The surface covered by this nanobody was mostly one face of a helix, polar and charged at one end and rich in tyrosine at the other, together with a patch of acidic and basic residues near the C-terminus. It belonged to a type II toxin-antitoxin system RelE/ParE family toxin from Parabacteroides.

Target: MAYQVKWMPNAQSQRKEILYYGLQAFGLNAARKMRESIIHMADLLERNPYMGMQEPLLSHYTYTYRSFVFHANYKLVYRVDEATYTIIVVAIWDTRREPKSLANDIDL

Starting nanobody: QVQLVESGGGLVRTGGSLRLSCAASGSSLKLYRFKWYRQAPGLQREWIATISVLGDTYYASSVEGRFTGSRENEETVYLYLNNLEPEDTAVYYCEVRPLGGPPSYWGQGTQVTVSS

In silico complex, binder last:
Amino acid sequence: MAYQVKWMPNAQSQRKEILYYGLQAFGLNAARKMRESIIHMADLLERNPYMGMQEPLLSHYTYTYRSFVFHANYKLVYRVDEATYTIIVVAIWDTRREPKSLANDIDL
Amino acid sequence: QVQLVESGGGLVRTGGSLRLSCAASGSSLKLYRFKWYRQAPGLQREWIATISVLGDTYYASSVEGRFTGSRENEETVYLYLNNLEPEDTAVYYCEVRPLGGPPSYWGQGTQVTVSS
């Protein structure tokens, strides 16, 4: 069965904001490269759903959350729903932020 | 460094309404993501709404349909609290995060009290 990535609403918002920031701060070429990086990462996850490490900051929740660094400043935070073959992206997280804030930025 | 000013709390009766505001300044790009939280006595702080840089809004299930967030401009957001119930009594906090950097900034909070 092929896995598919779905973006939760907060993660969609974070994706839009990262691209908009890239455009405003660094221009169109930077925004395009970031978009391509995010697309490439989603494709990798669809082929390798468990490539991300278990996320220690979210280890006490019912779901097993995983994360994967795809950029110097960002990691993708997700869980796998085996019943629906879905990779549920819950955040794009700026790794420079205080780690304990991660739970406040996801749809748990 | 970002500065943040909250206002709009007060005392209202059940079924009443309030408008909270949160204003940020200090980022040169003025790209602010806002979140609203509340904390009732003896409880943990609860996320209630997000207003993205682009004006998208998201709500906790406990307030969806009754509370509405909106962006007035790049630096100011509102939270409209409608059909208030005594269980909505809390200190309401605004968190602002300017994009492109790690720090978040918090207001000191504004008290909302709903009487029966």

Residues are numbered sequentially along each chain, not by an antibody scheme. All structures and changes in binding described here were computed, and none was measured. Each variant was built on and compared with the template, the best design up to that point.

The first variant, D56E+Y58H, altered CDR2. The binder's Asp56 had formed a salt bridge with target Lys16, while Tyr58 lay against target Pro9 and Ser13 and hydrogen-bonded to the Pro9 backbone. The variant was a better predicted binder and became the template. Glu56 kept the salt bridge, His58 rested on Pro9 and Asn10, and both hydrogen-bonded to Ser13. The binder's Arg33 also shifted, giving up hydrogen bonds to target Asn10 and Ser13 for a salt bridge with Asp105. The richer polar network may have helped, but the two replacements could not be separated here.

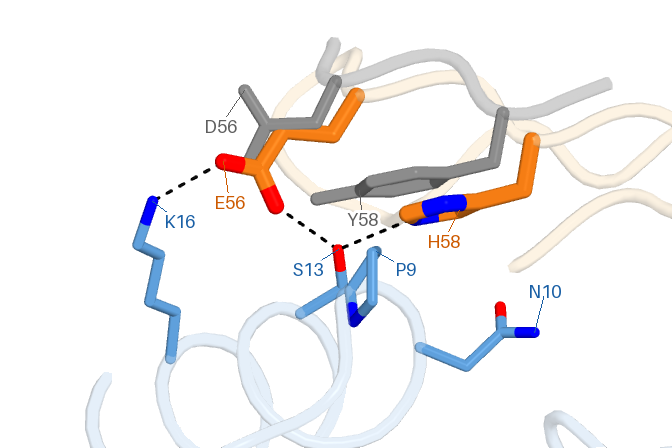
D56E+Y58H beside target Pro9, Asn10, Ser13 and Lys16, with old side chains gray, new ones orange and target residues blue. Dashes in these pictures mark polar contacts in a single prediction; the discussion ignores those that don't recur across predictions.

L99I changed a CDR3 leucine that leaned on target Glu17 and Tyr21. The result was a poorer predicted binder. Ile99 touched only Tyr21, probably because isoleucine branches closer to the backbone and could not span both residues.

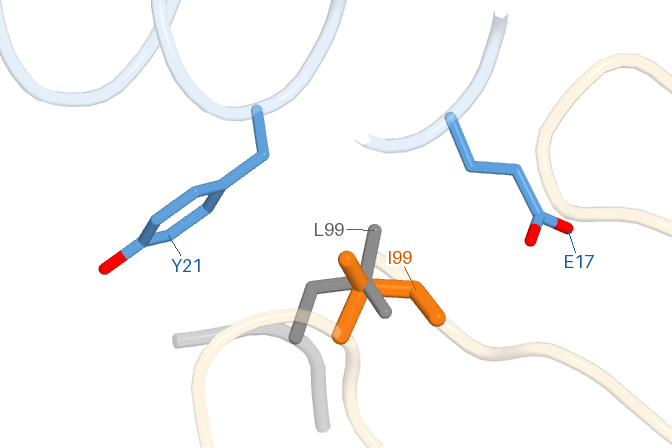
L99I with target Glu17 and Tyr21.

S52A removed the hydroxyl from a CDR2 serine that sat against target Glu17. Predicted binding was about the same, and the template was kept. Ala52 only grazed target Ser13 and Glu17, while the binder's Arg33 swung from target Asp105 back toward Asn10. The hydroxyl apparently contributed little overall.

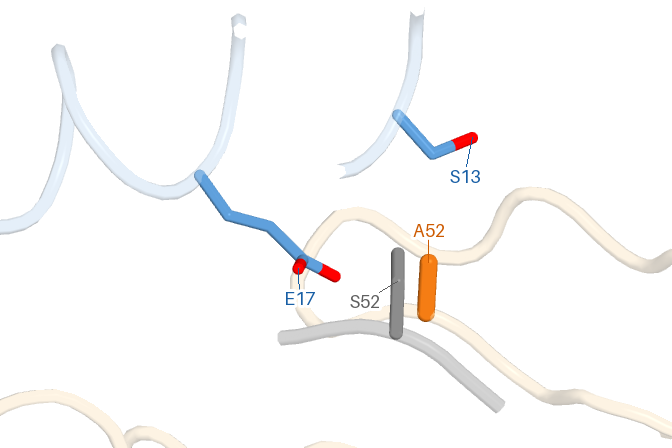
S52A with target Ser13 and Glu17.

R33P+S52I replaced that serine along with Arg33 of CDR1, which formed salt bridges with target Glu17 and Asp105 while lying near the target's Arg97. This was a far poorer predicted binder, and no reliable complex emerged. Proline cannot make salt bridges and isoleucine may have crowded Glu17, so either could have been responsible.

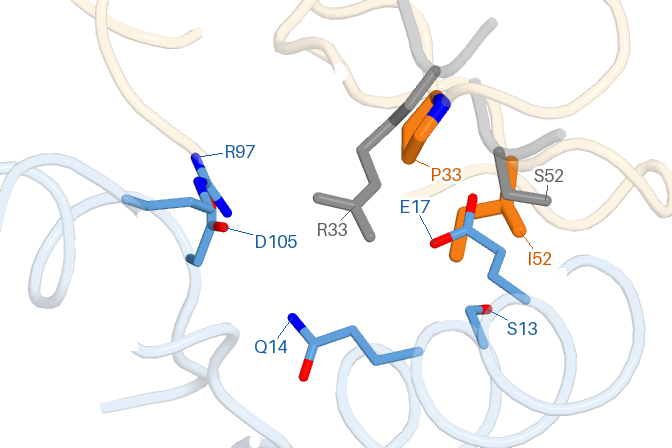
R33P+S52I laid onto the template's pose, with target Ser13, Gln14, Glu17, Arg97 and Asp105.

L31V+R33K paired a conservative replacement of that same arginine with one at Leu31, a CDR1 residue nestled among target Tyr20, Tyr21 and Gln24. It too was a much poorer predicted binder, with no dependable placement on the target. Valine is shorter than leucine, and lysine keeps the charge but lacks the broad guanidinium group suited to bridging two carboxylates. Either difference might have mattered.

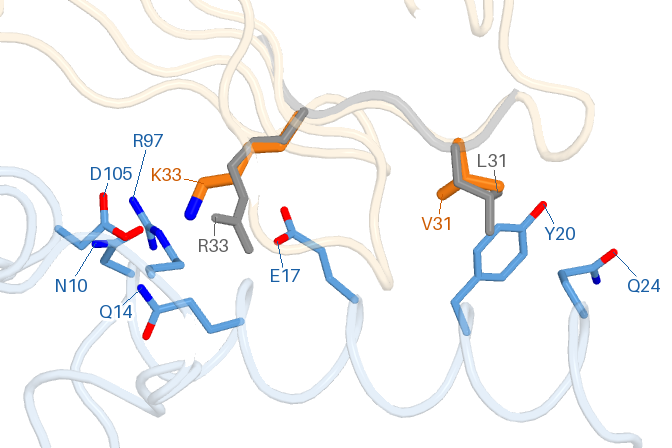
L31V+R33K with target Asn10, Gln14, Glu17, Tyr20, Gln24, Arg97 and Asp105.

G100W put the largest side chain on a CDR3 glycine that only brushed target Tyr21 and Arg96. The variant was a far poorer predicted binder, and its position on the target was uncertain. There may have been no room for an indole ring, or the loop may have needed the backbone freedom of glycine.

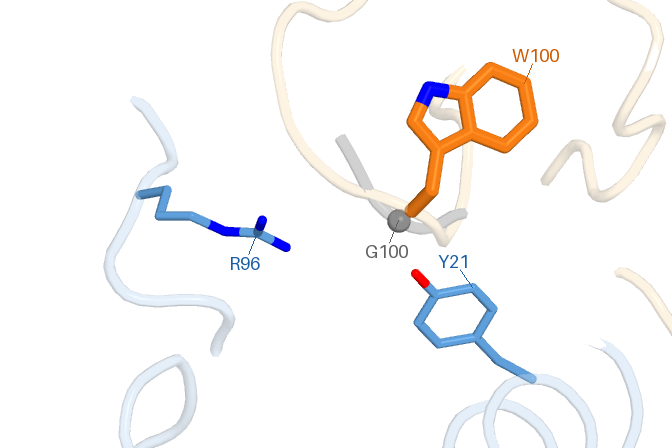
G100W with target Tyr21 and Arg96.

L31A trimmed the leucine lying among target Tyr20, Tyr21 and Gln24 to a methyl group. On its own, this made a much poorer predicted binder, for which no trustworthy complex was obtained. The leucine probably supplied hydrophobic contact with the two rings that alanine was too small to replace.

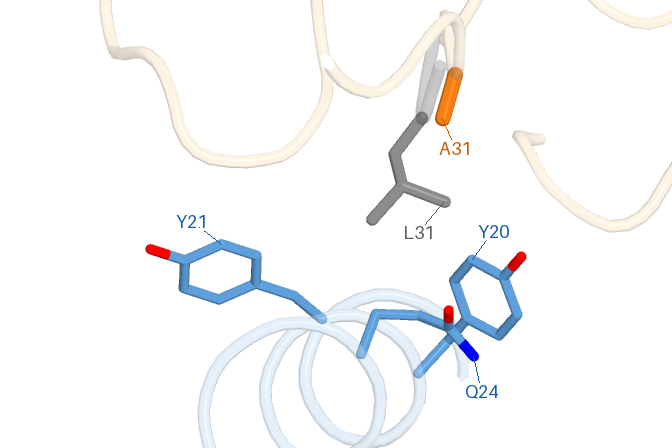
L31A with target Tyr20, Tyr21 and Gln24.

In L29F+H58R, the outgoing residues were Leu29 of CDR1, which touched target Tyr21 and Ala25, and His58, which lay on target Pro9 and Asn10 and hydrogen-bonded to Ser13. The pair gave a poorer predicted binder. Phe29 kept the same neighbors, whereas Arg58 lost the Ser13 bond and gained a salt bridge with target Asp107. That exchange may have been unfavorable, though the bulkier Phe29 could also have been the cause.

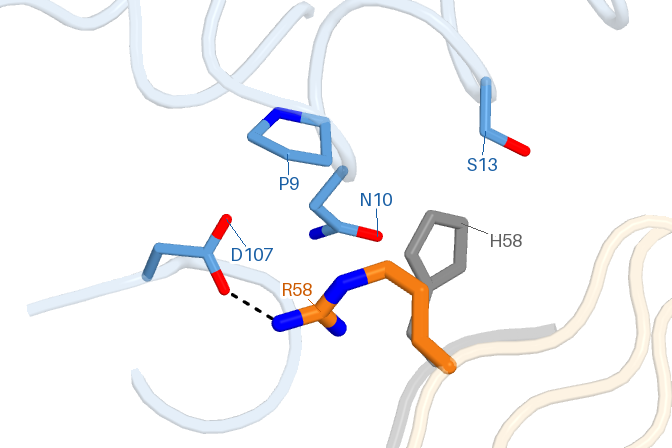
H58R with target Pro9, Asn10, Ser13 and Asp107.

L31E+V53L placed a carboxylate where leucine had met target Tyr20, Tyr21 and Gln24. It also lengthened Val53 of CDR2, which touched target Glu17 and Tyr20 and hydrogen-bonded to Glu17 through its own backbone. A far poorer predicted binder resulted, with no credible binding mode. Burying a charge against the tyrosines was a plausible cause, but the part played by Leu53 remained unknown.

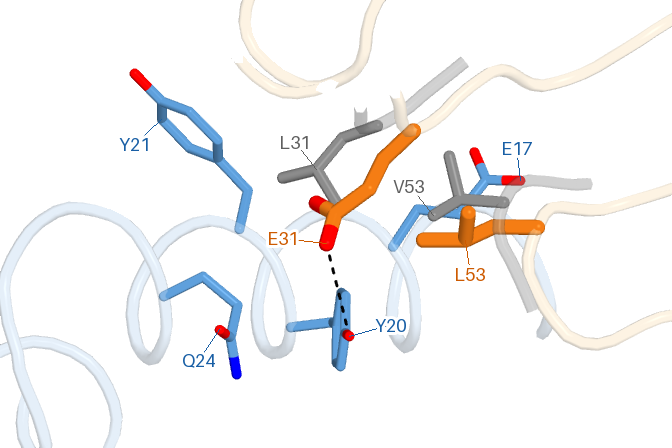
L31E+V53L with target Glu17, Tyr20, Tyr21 and Gln24.

G101Q added a side chain at a CDR3 position that had no lasting contact with the target. The variant was neither a better nor a poorer predicted binder, and it was not carried forward. Gln101 found no steady partner either, which suggested that it lay outside the interface.

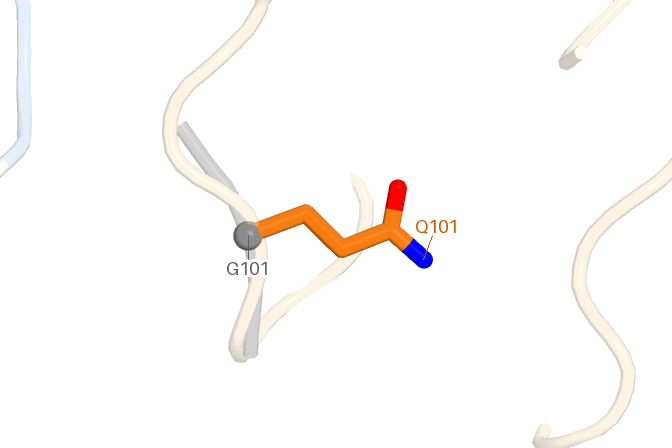
G101Q, with no target residue close enough to be drawn.

E56D+H58D put aspartate at two CDR2 positions. Both old residues had hydrogen-bonded to target Ser13, with Glu56 also paired with Lys16 and His58 resting on Pro9 and Asn10. This was a much poorer predicted binder that could not be placed with confidence. Since Asp56 had reached Lys16 in the starting design, Asp58 was the likelier cause: it offered no ring to lay against Pro9 and may have been repelled by target Asp107.

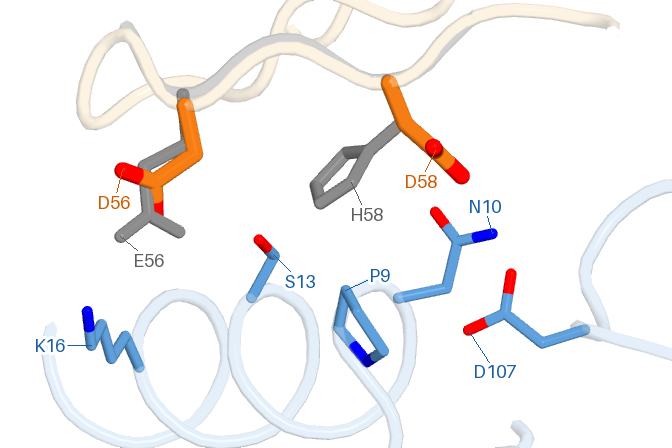
E56D+H58D laid onto the template's pose, with target Pro9, Asn10, Ser13, Lys16 and Asp107.

L31F substituted an aromatic ring for the leucine among target Tyr20, Tyr21 and Gln24. The variant proved a far poorer predicted binder. Phe31 still touched all three, but the binder's Leu29 lost target Tyr21 and its His58 lost target Asn10. The ring may have nudged the nanobody out of place. With smaller and charged residues also faring badly, the site seemed to select for leucine's shape as well as its hydrophobicity.

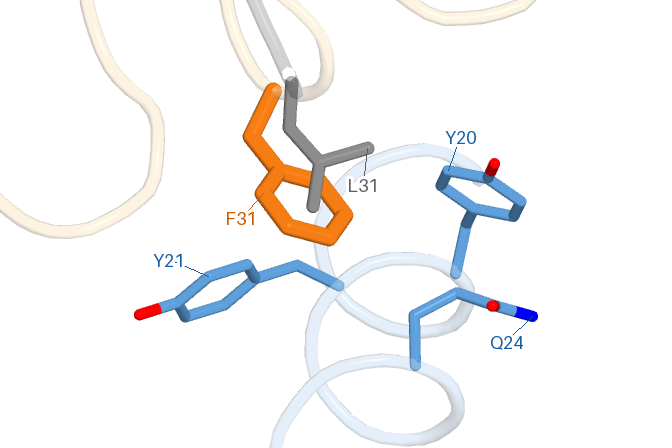
L31F with target Tyr20, Tyr21 and Gln24.

L54S exchanged a CDR2 leucine, which lay against target Lys16 and Tyr20, for a small polar residue. It was a much poorer predicted binder, and the complex was no longer well defined. Serine presumably could not cover the tyrosine ring and the lysine's hydrocarbon stem.

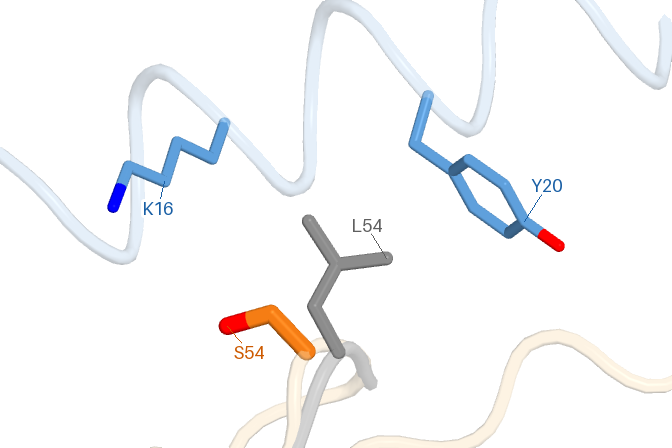
L54S with target Lys16 and Tyr20.

R97Y replaced the binder's Arg97 in CDR3. This residue formed a salt bridge with target Asp94 but also pressed against the target's own Arg97, bringing two positive charges together. The variant was a far better predicted binder and became the template. Tyr97 hydrogen-bonded to Asp94 and still lay against the target arginine. It probably kept both partners while removing the repulsion, and an aromatic ring is a good neighbor for a guanidinium group.

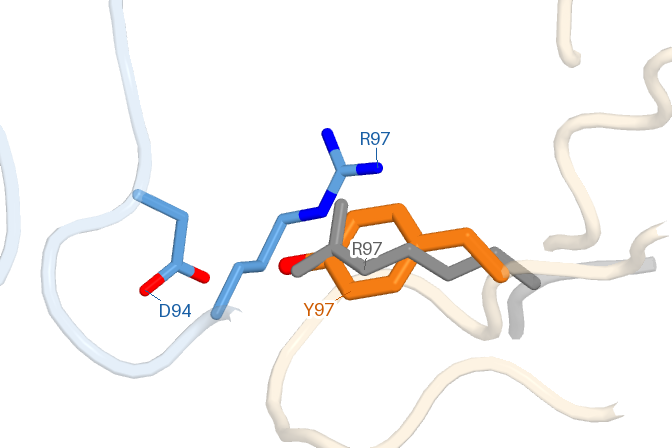
R97Y with target Asp94 and Arg97.

L54I+Y97R swapped the leucine on target Lys16 and Tyr20 for its isomer, and returned arginine in place of the tyrosine touching target Asp94 and Arg97. Against the new template, it was a far poorer predicted binder. Ile54 kept both neighbors, the restored arginine regained its salt bridge along with its like-charged neighbor, and the binder's His58 lost its contact with target Asn10 and its bond to Ser13. Undoing R97Y could by itself explain the drop, so Ile54 could not be judged.

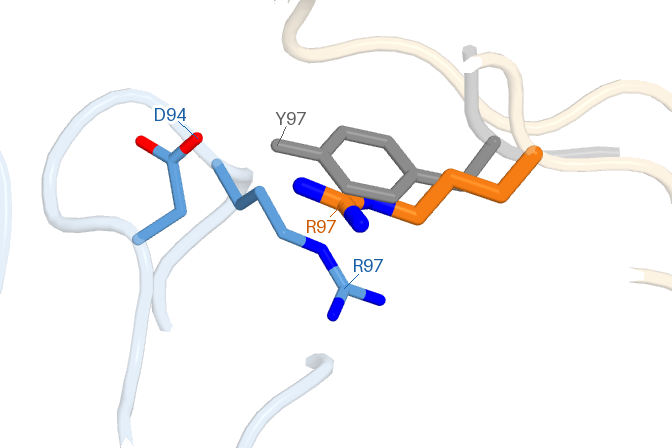
Y97R with target Asp94 and Arg97.

E56D, alone this time, shortened the glutamate that engaged target Ser13 and Lys16. It was a comparable predicted binder, and the template retained Glu56. Asp56 preserved both the hydrogen bond and the salt bridge, although the binder's Pro102 lost touch with target Arg96. Either acid seemed to serve, which pointed to position 58 as the main source of both the gain in D56E+Y58H and the loss in E56D+H58D.

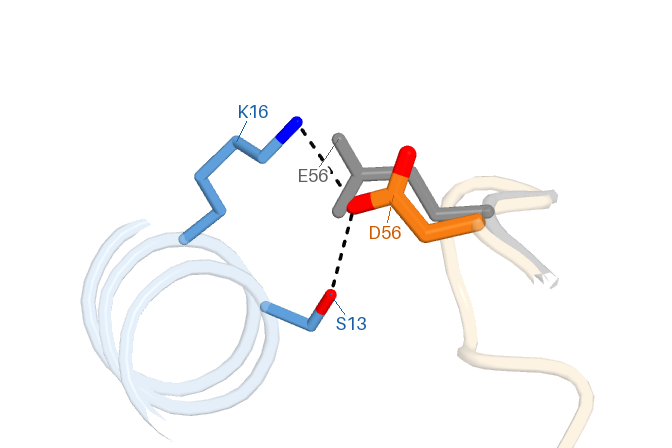
E56D with target Ser13 and Lys16.

K35R+Y97K changed the binder's Lys35, which paired with target Asp105 and hydrogen-bonded to the Asn104 backbone, together with the tyrosine beside target Asp94 and Arg97. The combination was a much poorer predicted binder and yielded no convincing complex. Lys97 would again have set a positive charge beside the target arginine, though the larger Arg35 may also have fitted badly.

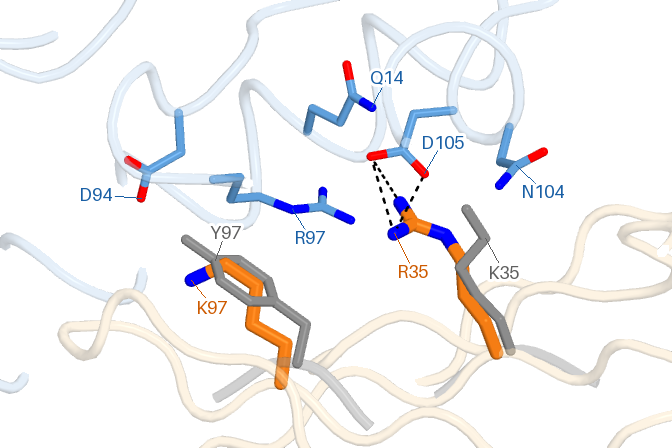
K35R+Y97K with target Gln14, Asp94, Arg97, Asn104 and Asp105.

R33N put a short, neutral amide in place of the arginine that bridged target Glu17 and Asp105 near the target's Arg97. The outcome was a far poorer predicted binder. Asn33 hydrogen-bonded to Glu17, but both salt bridges were gone, and the binder's Lys35 lost its bond to the target Asn104 backbone. A new hydrogen bond from the binder's His58 to target Asn10 did not compensate. Here, pairing with two acids apparently outweighed the cost of a nearby like charge.

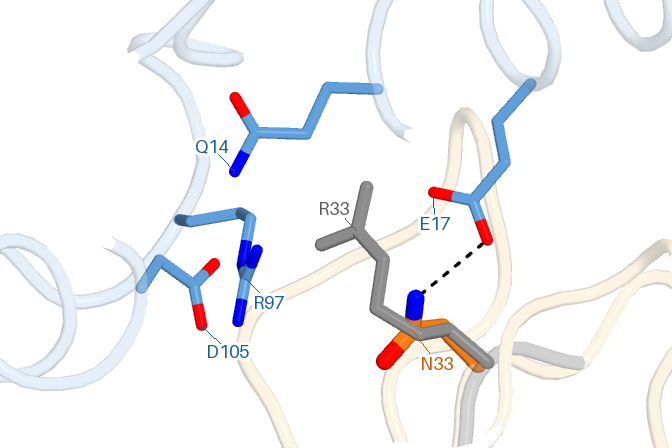
R33N with target Gln14, Glu17, Arg97 and Asp105.

The best design overall was D56E+Y58H+R97Y, a far better predicted binder than the starting nanobody, with a confidently modelled interface.

Final nanobody: QVQLVESGGGLVRTGGSLRLSCAASGSSLKLYRFKWYRQAPGLQREWIATISVLGETHYASSVEGRFTGSRENEETVYLYLNNLEPEDTAVYYCEVYPLGGPPSYWGQGTQVTVSS

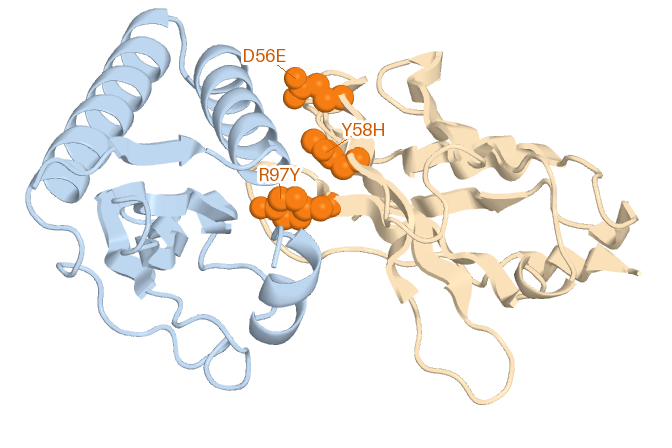
The whole final complex, with the target pale blue, the binder pale orange and the side chains that differ from the start shown as orange spheres.

On the tyrosine-rich end of the target helix, the predictions favored closely fitting aliphatic side chains: leucine at binder positions 31, 54 and 99, supported by Leu29 and Val53. Shrinking position 31 or 54, enlarging 31 or moving the branch at 99 was unfavorable. At the polar end, they favored histidine at binder position 58, against target Pro9 and Ser13, and either acid at 56, facing target Lys16.

Among the charged contacts, the predictions favored Arg33 between target Glu17 and Asp105, and the design retained Lys35 beside Asp105, although that lysine was never replaced alone. Binder position 97 did best with a neutral aromatic residue able to hydrogen-bond to target Asp94 while lying against target Arg97. Positions 52 and 101 tolerated alanine and glutamine, respectively, without benefit. Beyond disturbing the leucines, the predictions argued against a positive charge at 97, loss of the arginine at 33, a bulky residue at 100 and probably an acid at 58.